# Fitting a helical minibinder to a mycobacterial anti-sigma factor

When acidic side chains lie beside exposed leucines, a binder has to cover greasy surface without stranding charges away from water. That is the problem posed by this largely helical site on an anti-sigma regulatory factor from Mycobacteriaceae. All structures and effects on binding described here are computed, and none has been checked by experiment.

Target sequence: MVSYLDDSARFSRMRVAADALSATQIRVEFGSWLQRHFTLSAERFSDLLLAVNEALANAAEFAYTGTPQGGTMDVNAAYDFDSDTLAVTVNDHGRWRVPEPPPVGTSPYSIRGRGIPLMRALADDATIDATPHGTHVTLTWTHLMQSSRSTA

Starting minibinder: NPGLSPGERKREEKRREKKIFRARAKKDIDYLTKEIRENGDKMTPRELQKAKSDLANAKDQYMMMNKLLA

Here is the predicted structure of the unmutated complex.
């Protein structure tokens, strides 16, 4: 059963299928939630969507490798008005493959470069906590609605 | 560049990482297009479906980065 919660401080999608279709749907819904409840610059909006999309793609692609039926992921965003901070978590219940160097002479296509450096550059903080029972990605943006493009 | 503020350095880092991500997406498109064309008939149906899905995803990533970097 998919859990669903949206208000001015929270966005939640629980027990959602960890697959590409669901990841796309959540990205669209998250973008709509951001636009409805926050005033963000175009750059901040795109950075949030892109970082969250990469976290969703990781869960959809890597968490249930070797499990043909797949699994689920939980997506939560919480905005704290006092600190002007948004935290977004993407949790799965699988086990990401530990990245390994590709065998010598094999294809260079993107398994080794799947979005982690981009997430770290786009979020103010990014943590990935891998456990035997699931991987928990937390992306944090401080000064979320501070619109200043302030110079030093 | 010693004249850049912390915010300016962060923006330059973000743009650089977006360009790197775009370049990787382009490499994936080129590789997967060639792989499907040359070896698609040797793949299982599951392998072929995965390759086609990965190609569609790489194309979407490339187009999205082009829009964001324009």
């Amino acid at each position: 059963m998919v859990s669903y919660l949206d208000d001015s401080a929270r966005f939640s999608r629980m027990r959602v299928a960890a697959d590409a279709l669901s990841a796309t749907q959540i990205r669209v819904e998250f973008g709509s939630w951001l636009q409805r409840h926050f005033t963000l610059s175009a750059e901040r909006f795109s950075d949030l969507l892109l970082a969250v999309n990469e976290a969703l793609a990781n869960a959809a692609e890597f968490a249930y490798t070797g499990t043909p039926q797949g699994g689920t992921m939980d997506v939560n965003a919480a905005y704290d008005f006092d600190s002007d901070t948004l935290a977004v978590t993407v949790n799965d219940h699988g086990r990401w493959r530990v990245p390994e160097p590709p065998p010598v002479g094999t294809s260079p296509y993107s398994i080794r470069g799947r979005g982690i450096p981009l997430m770290r550059a786009l979020a103010d903080d990014a943590t990935i906590d891998a456990t035997p029972h699931g991987t928990h990605v937390t992306l944090t943006w401080t000064h979320l609605m501070q619109s200043s493009r302030s110079t030093a | 560049n010693p004249g850049l503020s912390p915010g300016e350095r962060k923006r330059e880092e973000k743009r650089r990482e977006k360009k790197i991500f775009r370049a990787r997406a382009k490499k994936d498109i080129d590789y997967l297009t060639k792989e499907i064309r040359e070896n698609g008939d040797k793949m299982t149906p599951r392998e072929l479906q995965k390759a086609k899905s990965d190609l569609a995803n790489a194309k979407d990533q490339y187009m999205m980065m082009n829009k964001l970097l324009a």

The 70-residue binder meets the site with two helices. Each candidate is built from, and compared with, the incumbent, the best design so far. Changes always refer to the binder.

## The second helix and the interface rim

The first candidate, Ser53Asp/Asp60Phe, alters two second-helix residues that have no steady hold on the target. It is predicted to bind far more tightly and becomes the incumbent. The binder shifts, with Asp53 against target Ala20 and Phe60 across target Arg27, Leu49, Leu50 and Asn53. Burial of the ring is a plausible cause, although the changes are not tested separately.

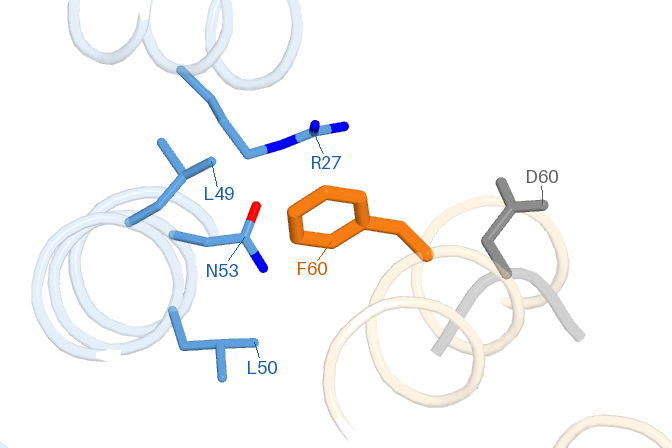
Asp60Phe, with the old side chain in gray, the new one in orange, and target Arg27, Leu49, Leu50 and Asn53 in blue. Throughout, dashed lines are the polar contacts of just the one model drawn; the description keeps to bonds found in a majority of the models.

Arg15Tyr/Leu32Thr replaces an arginine grazing target Ala152 and a leucine resting on target Tyr109. Predicted binding is about the same, so the incumbent stays. Tyr15 finds no steady partner and Thr32 only brushes target Ser107, suggesting that both positions are peripheral.

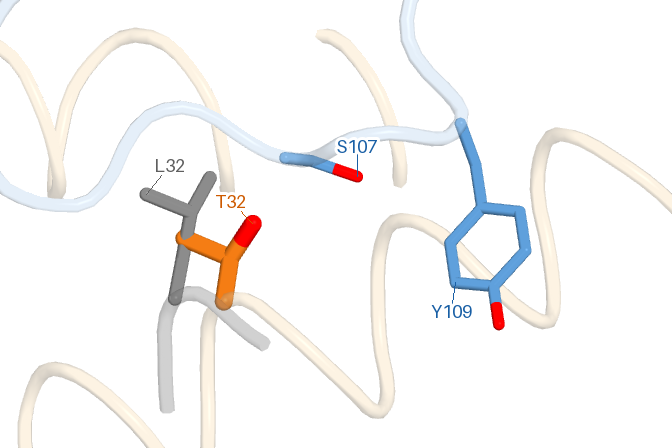
Leu32Thr beside target Ser107 and Tyr109.

In Glu17Asp/Gln61Tyr, the original glutamate touches target Ala121 and the glutamine hydrogen-bonds to target Glu54. The pair is predicted to be tolerated, without gain, and is not kept. Asp17 scarcely reaches the alanine, while Tyr61 lies against target Leu50, Glu54 and Leu118. Added packing may offset the lost hydrogen bond.

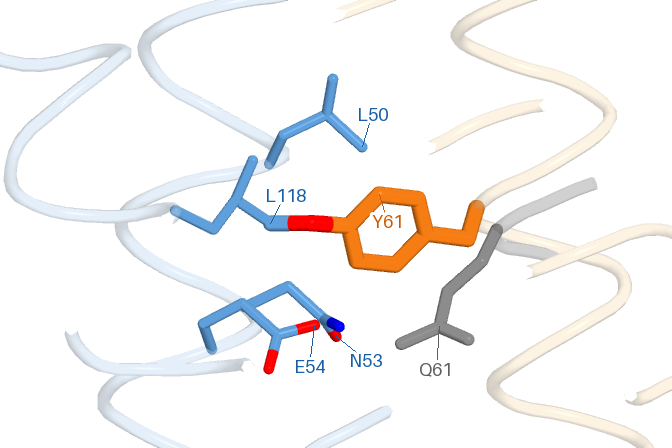
Gln61Tyr with target Leu50, Asn53, Glu54 and Leu118.

## Where the first helix meets acids and leucines

Lys14Phe exchanges a lysine that forms salt bridges with target Glu43 and Asp47 and leans on target Leu122. This is expected to hurt badly. Phe14 merely skims target Ala121, so charge pairing appears to be surrendered for almost no burial.

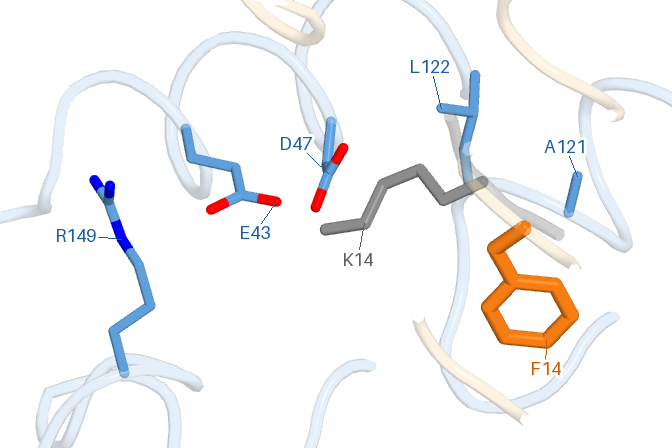
Lys14Phe among target Glu43, Asp47, Ala121 and Leu122.

One turn along, Lys18Leu replaces a lysine with the same target partners, Glu43, Asp47 and Leu122. The change is computed to be strongly favorable and is carried forward. Leu18 makes only light contact with target Leu50, Leu118 and Leu122, which hardly explains so large a gain. Perhaps the lysine costs more to strip of water than it earns from acids already paired with binder Lys14.

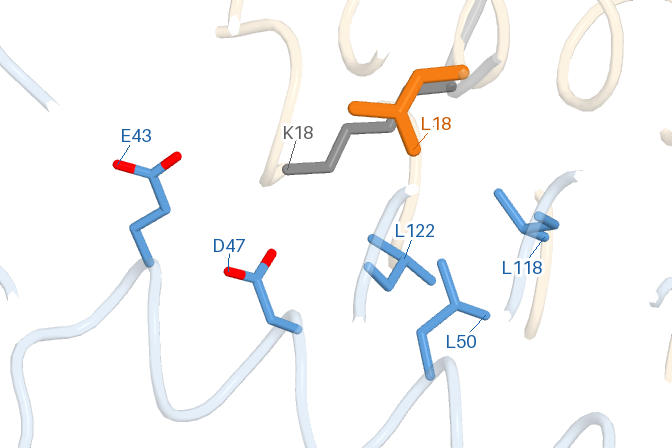
Lys18Leu with target Glu43, Asp47, Leu50, Leu118 and Leu122.

Glu17Val/Tyr31Gln changes the glutamate on target Ala121 and a tyrosine that now lacks a steady contact. It is predicted to improve binding, and both changes join the incumbent. Val17 covers target Leu118 as well as Ala121, while Gln31 grazes target Pro108. Valine probably suits this nonpolar patch better than a carboxylate does, though its share is not isolated.

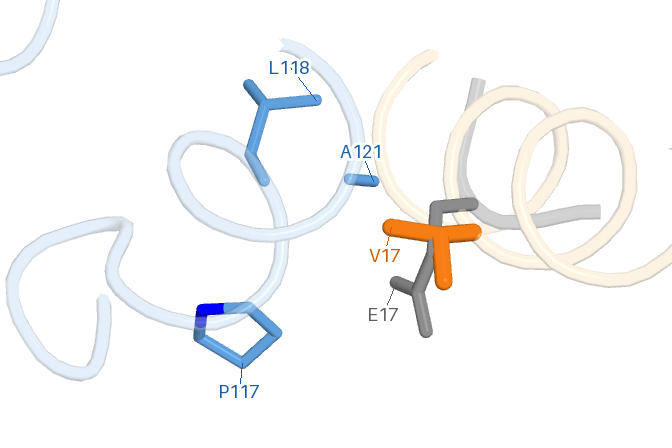
Glu17Val near target Pro117, Leu118 and Ala121.

Lys14Arg revisits the lysine paired with target Glu43 and Asp47. The computed effect is neutral, and lysine stays. Arg14 preserves the salt bridges and also touches target Ala121. Together with the phenylalanine result, this suggests that positive charge matters more here than exact shape.

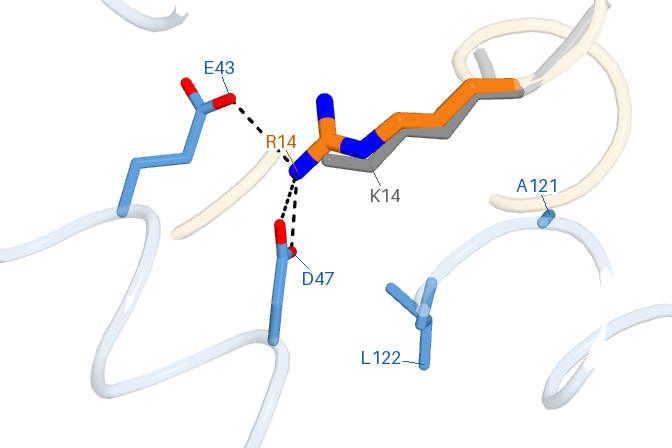
Lys14Arg facing target Glu43, Asp47, Ala121 and Leu122.

## The central face and its flanks

Phe21Pro/Met64Gln replaces a ring seated on target Gly115, Pro117 and Leu118, and a methionine spanning target Ser46, Leu49 and Leu50. The candidate is predicted to bind far more weakly. Pro21 loses the ring's contacts and may distort its helix. Gln64 hydrogen-bonds to target Ser46 and still meets Leu50, but leaves Leu49. Either change could contribute.

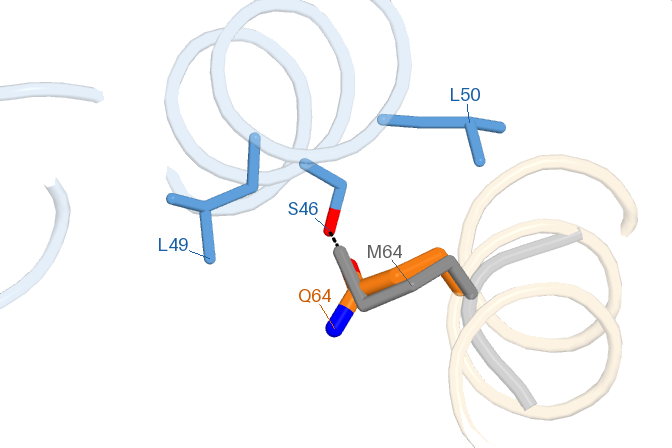
Met64Gln against target Ser46, Leu49 and Leu50.

With Gln31Tyr/Asn57Glu, the outgoing glutamine brushes target Pro108 and the asparagine hydrogen-bonds to target Asn53. Modelled binding hardly moves, and the incumbent stands. Tyr31 settles against target Pro108 and Tyr109, while Glu57 keeps the hydrogen bond but brings its charge near target Glu54. Packing and repulsion may cancel.

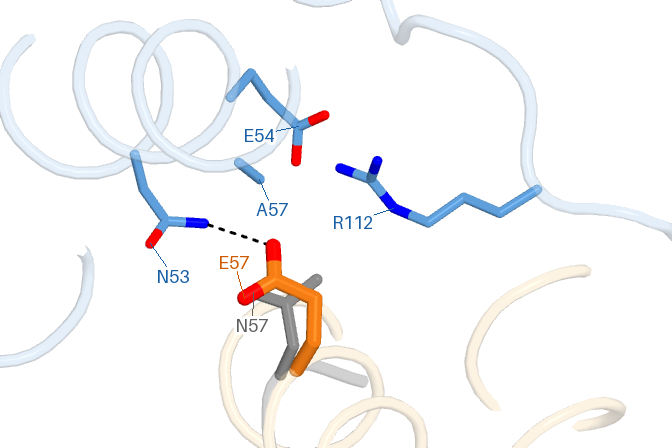
Asn57Glu with target Asn53, Glu54, Ala57 and Arg112.

Phe60Glu/Leu68Tyr swaps the ring on target Arg27, Leu49 and Asn53, along with a leucine on target Glu43 and Ser46. The combination is predicted to be severely damaging. Glu60 forms a salt bridge with target Arg27, and Tyr68 hydrogen-bonds to target Glu43 and Asp47 while packing more widely. These gains apparently cannot repay the lost ring or the cost of burying polar groups. Binder Asn57 also loses its hydrogen bond.

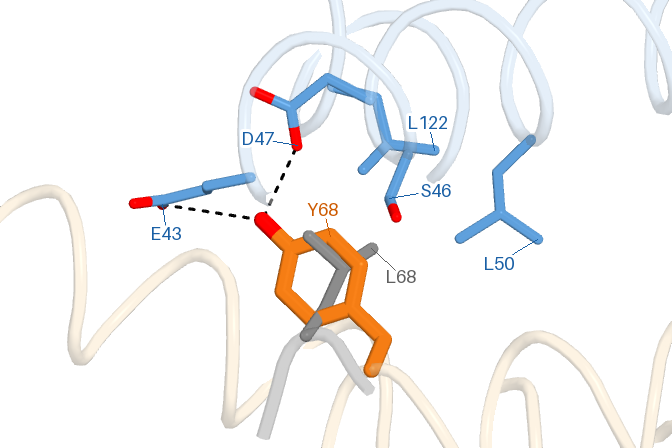
Leu68Tyr among target Glu43, Ser46, Asp47, Leu50 and Leu122.

Asn57Trp/Leu68Asn alters the hydrogen-bond partner of target Asn53 and the leucine beside target Glu43 and Ser46. It is computed to be highly unfavorable. The binder repositions, with Trp57 against target Glu54 and Ala57, and Asn68 hydrogen-bonded to target Ser46 and Asp47. Such exposed bonds may add little, since water already supplies them, and the bulky indole may upset the fit.

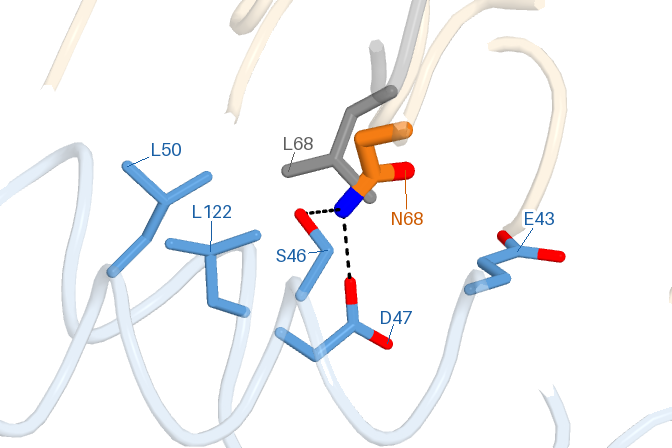
Leu68Asn near target Glu43, Ser46 and Asp47.

Leu32Ala/Leu68His replaces one leucine just reaching target Tyr109 and another lying on target Glu43 and Ser46. Together they are predicted to impair binding greatly. Ala32 has no steady contact, His68 retains only target Glu43, and the shifted binder loses the salt bridge from its Lys50 to target Glu61. Position 68 seems to prefer leucine, although every replacement comes with a second change.

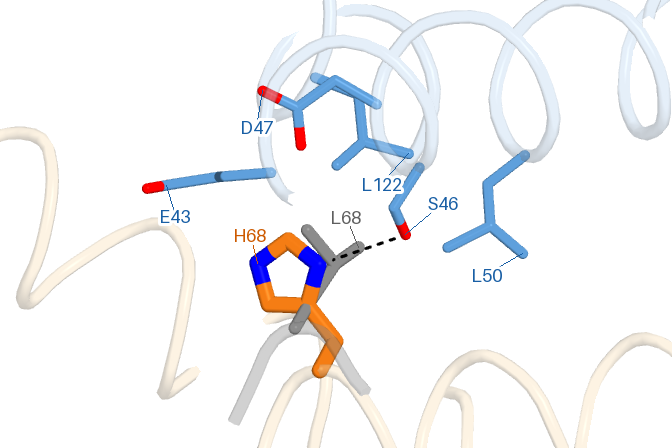
Leu68His beside target Glu43, Ser46 and Asp47.

## Around target Leu50 and the nearby loop

In Leu18Lys/Asp28Leu, the leucine lightly touches target Leu50, Leu118 and Leu122, and the aspartate has no steady partner. This pair is expected to hurt. The binder shifts, Lys18 pairs with target Asp47, and Leu28 meets target Ile111. The result fits the idea that lysine is costly at position 18 even when it forms a salt bridge.

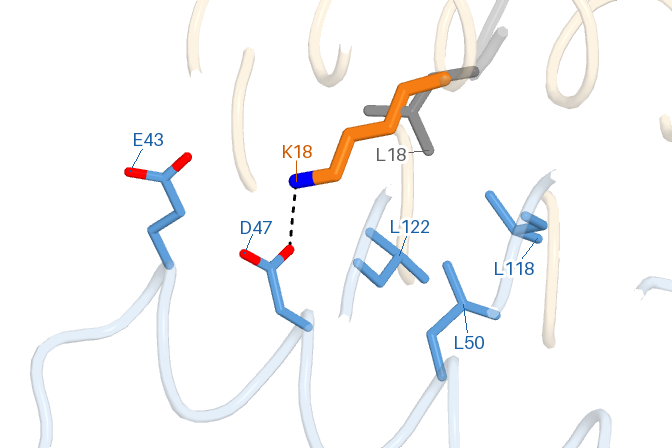
Leu18Lys with target Glu43, Asp47, Leu50, Leu118 and Leu122.

Ala51Ile/Met64Arg changes an alanine skimming target Tyr109 and the methionine over target Ser46, Leu49 and Leu50. Weaker binding is predicted. Ile51 makes no lasting contact, while Arg64 hydrogen-bonds to target Ser46 and trades target Leu49 for Phe45. A charge beside the leucines may be unwelcome, and binder Lys50 again loses its salt bridge.

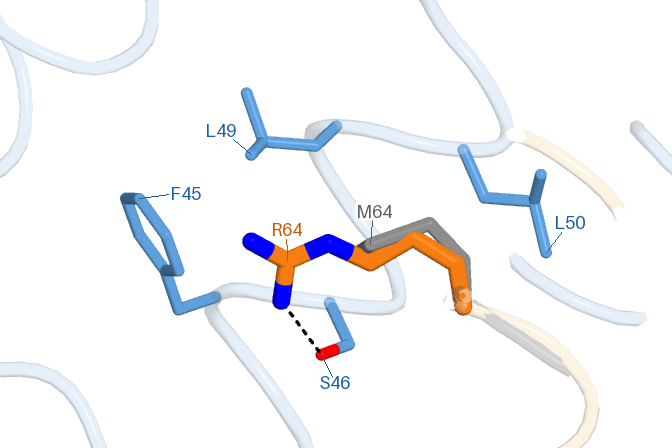
Met64Arg alongside target Phe45, Ser46, Leu49 and Leu50.

Asp28Asn/Phe60Met replaces the unpartnered aspartate and the ring on target Arg27, Leu49 and Asn53. The outcome is computed to be very unfavorable. Asn28 only grazes the target loop, and Met60 keeps target Arg27 and Asn53 but misses Leu49. A flexible chain probably fills this spot less well than a broad, rigid ring.

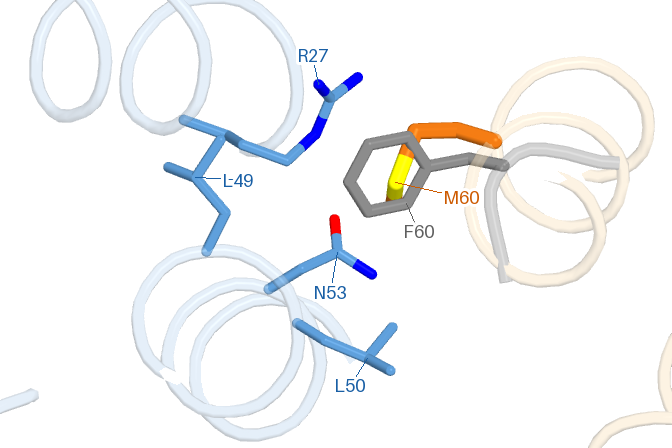
Phe60Met with target Arg27, Leu49, Leu50 and Asn53.

Met64Ile acts alone on the residue covering target Ser46, Leu49 and Leu50. It is predicted to be tolerated but brings no advantage, so methionine remains. After a shift of the binder, Ile64 holds target Ser46 and Leu50. Nonpolar character may therefore matter more here than reaching target Leu49.

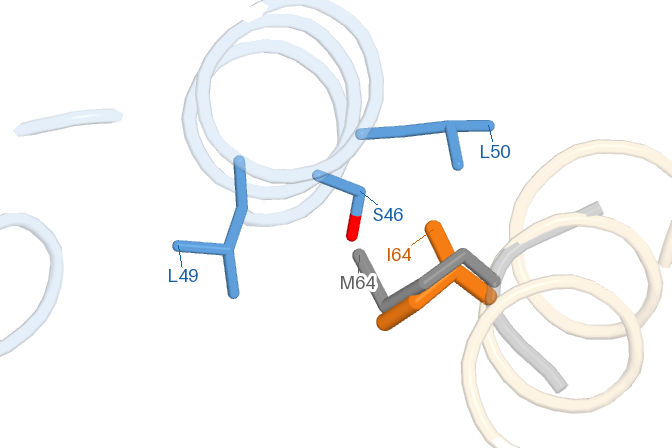
Met64Ile beside target Ser46, Leu49 and Leu50.

Leu18Lys/Phe21Ala exchanges the leucine bordering target Leu50, Leu118 and Leu122, and the ring over target Gly115, Pro117 and Leu118. This candidate is predicted to bind much more weakly. In a shifted pose, Lys18 bridges to target Glu43 and Asp47, while Ala21 reaches only target Leu118. Lost aromatic coverage likely compounds the lysine's cost.

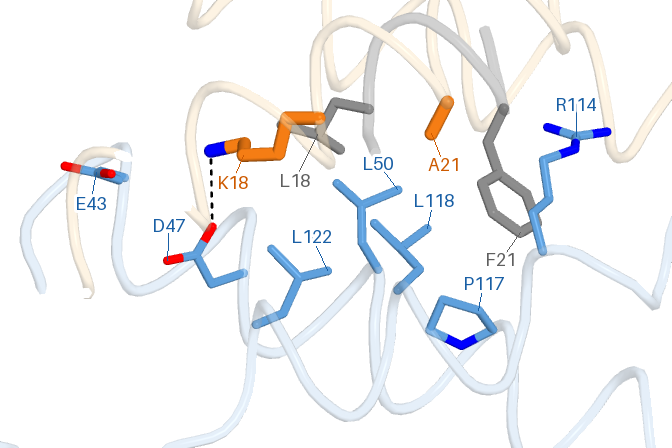
Leu18Lys/Phe21Ala with target Glu43, Asp47, Pro117, Leu118 and Leu122.

## The interface as a whole

The best design carries Glu17Val/Lys18Leu/Tyr31Gln/Ser53Asp/Asp60Phe. It is predicted to bind far more tightly than the start, and its interface is modelled with confidence.

Final sequence: NPGLSPGERKREEKRRVLKIFRARAKKDIDQLTKEIRENGDKMTPRELQKAKDDLANAKFQYMMMNKLLA

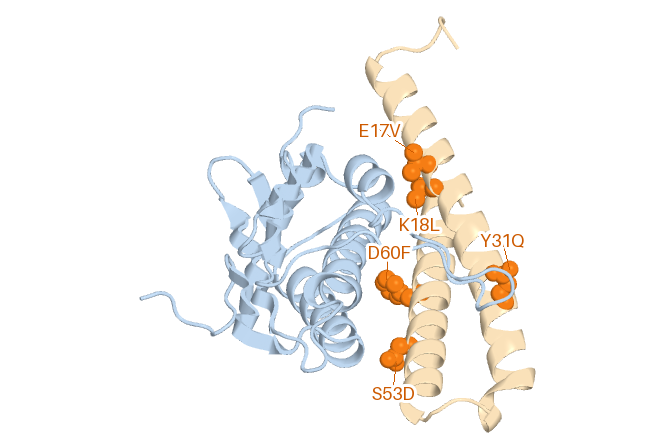
The final complex, with the target in pale blue, the binder in pale orange, and side chains that differ from the start as orange spheres.

On the binder's first helix, the predictions favor a positive charge at position 14, lysine or arginine, to meet target Glu43 and Asp47, and leucine over lysine at 18. Single changes support both preferences. Paired changes point to valine at 17 and phenylalanine at 21 to cover the patch around target Leu118.

On the second helix, mostly from paired changes, they favor phenylalanine at 60, methionine or isoleucine at 64, and leucine at 68. Polar links accompany this nonpolar row, from binder Lys50, Asn57 and Gln61 to target Glu61, Asn53 and Glu54, respectively.

The predictions argue against removing the charge at 14, giving up either phenylalanine, or placing polar side chains at 18, 60, 64 or 68, even where they would add a hydrogen bond or salt bridge.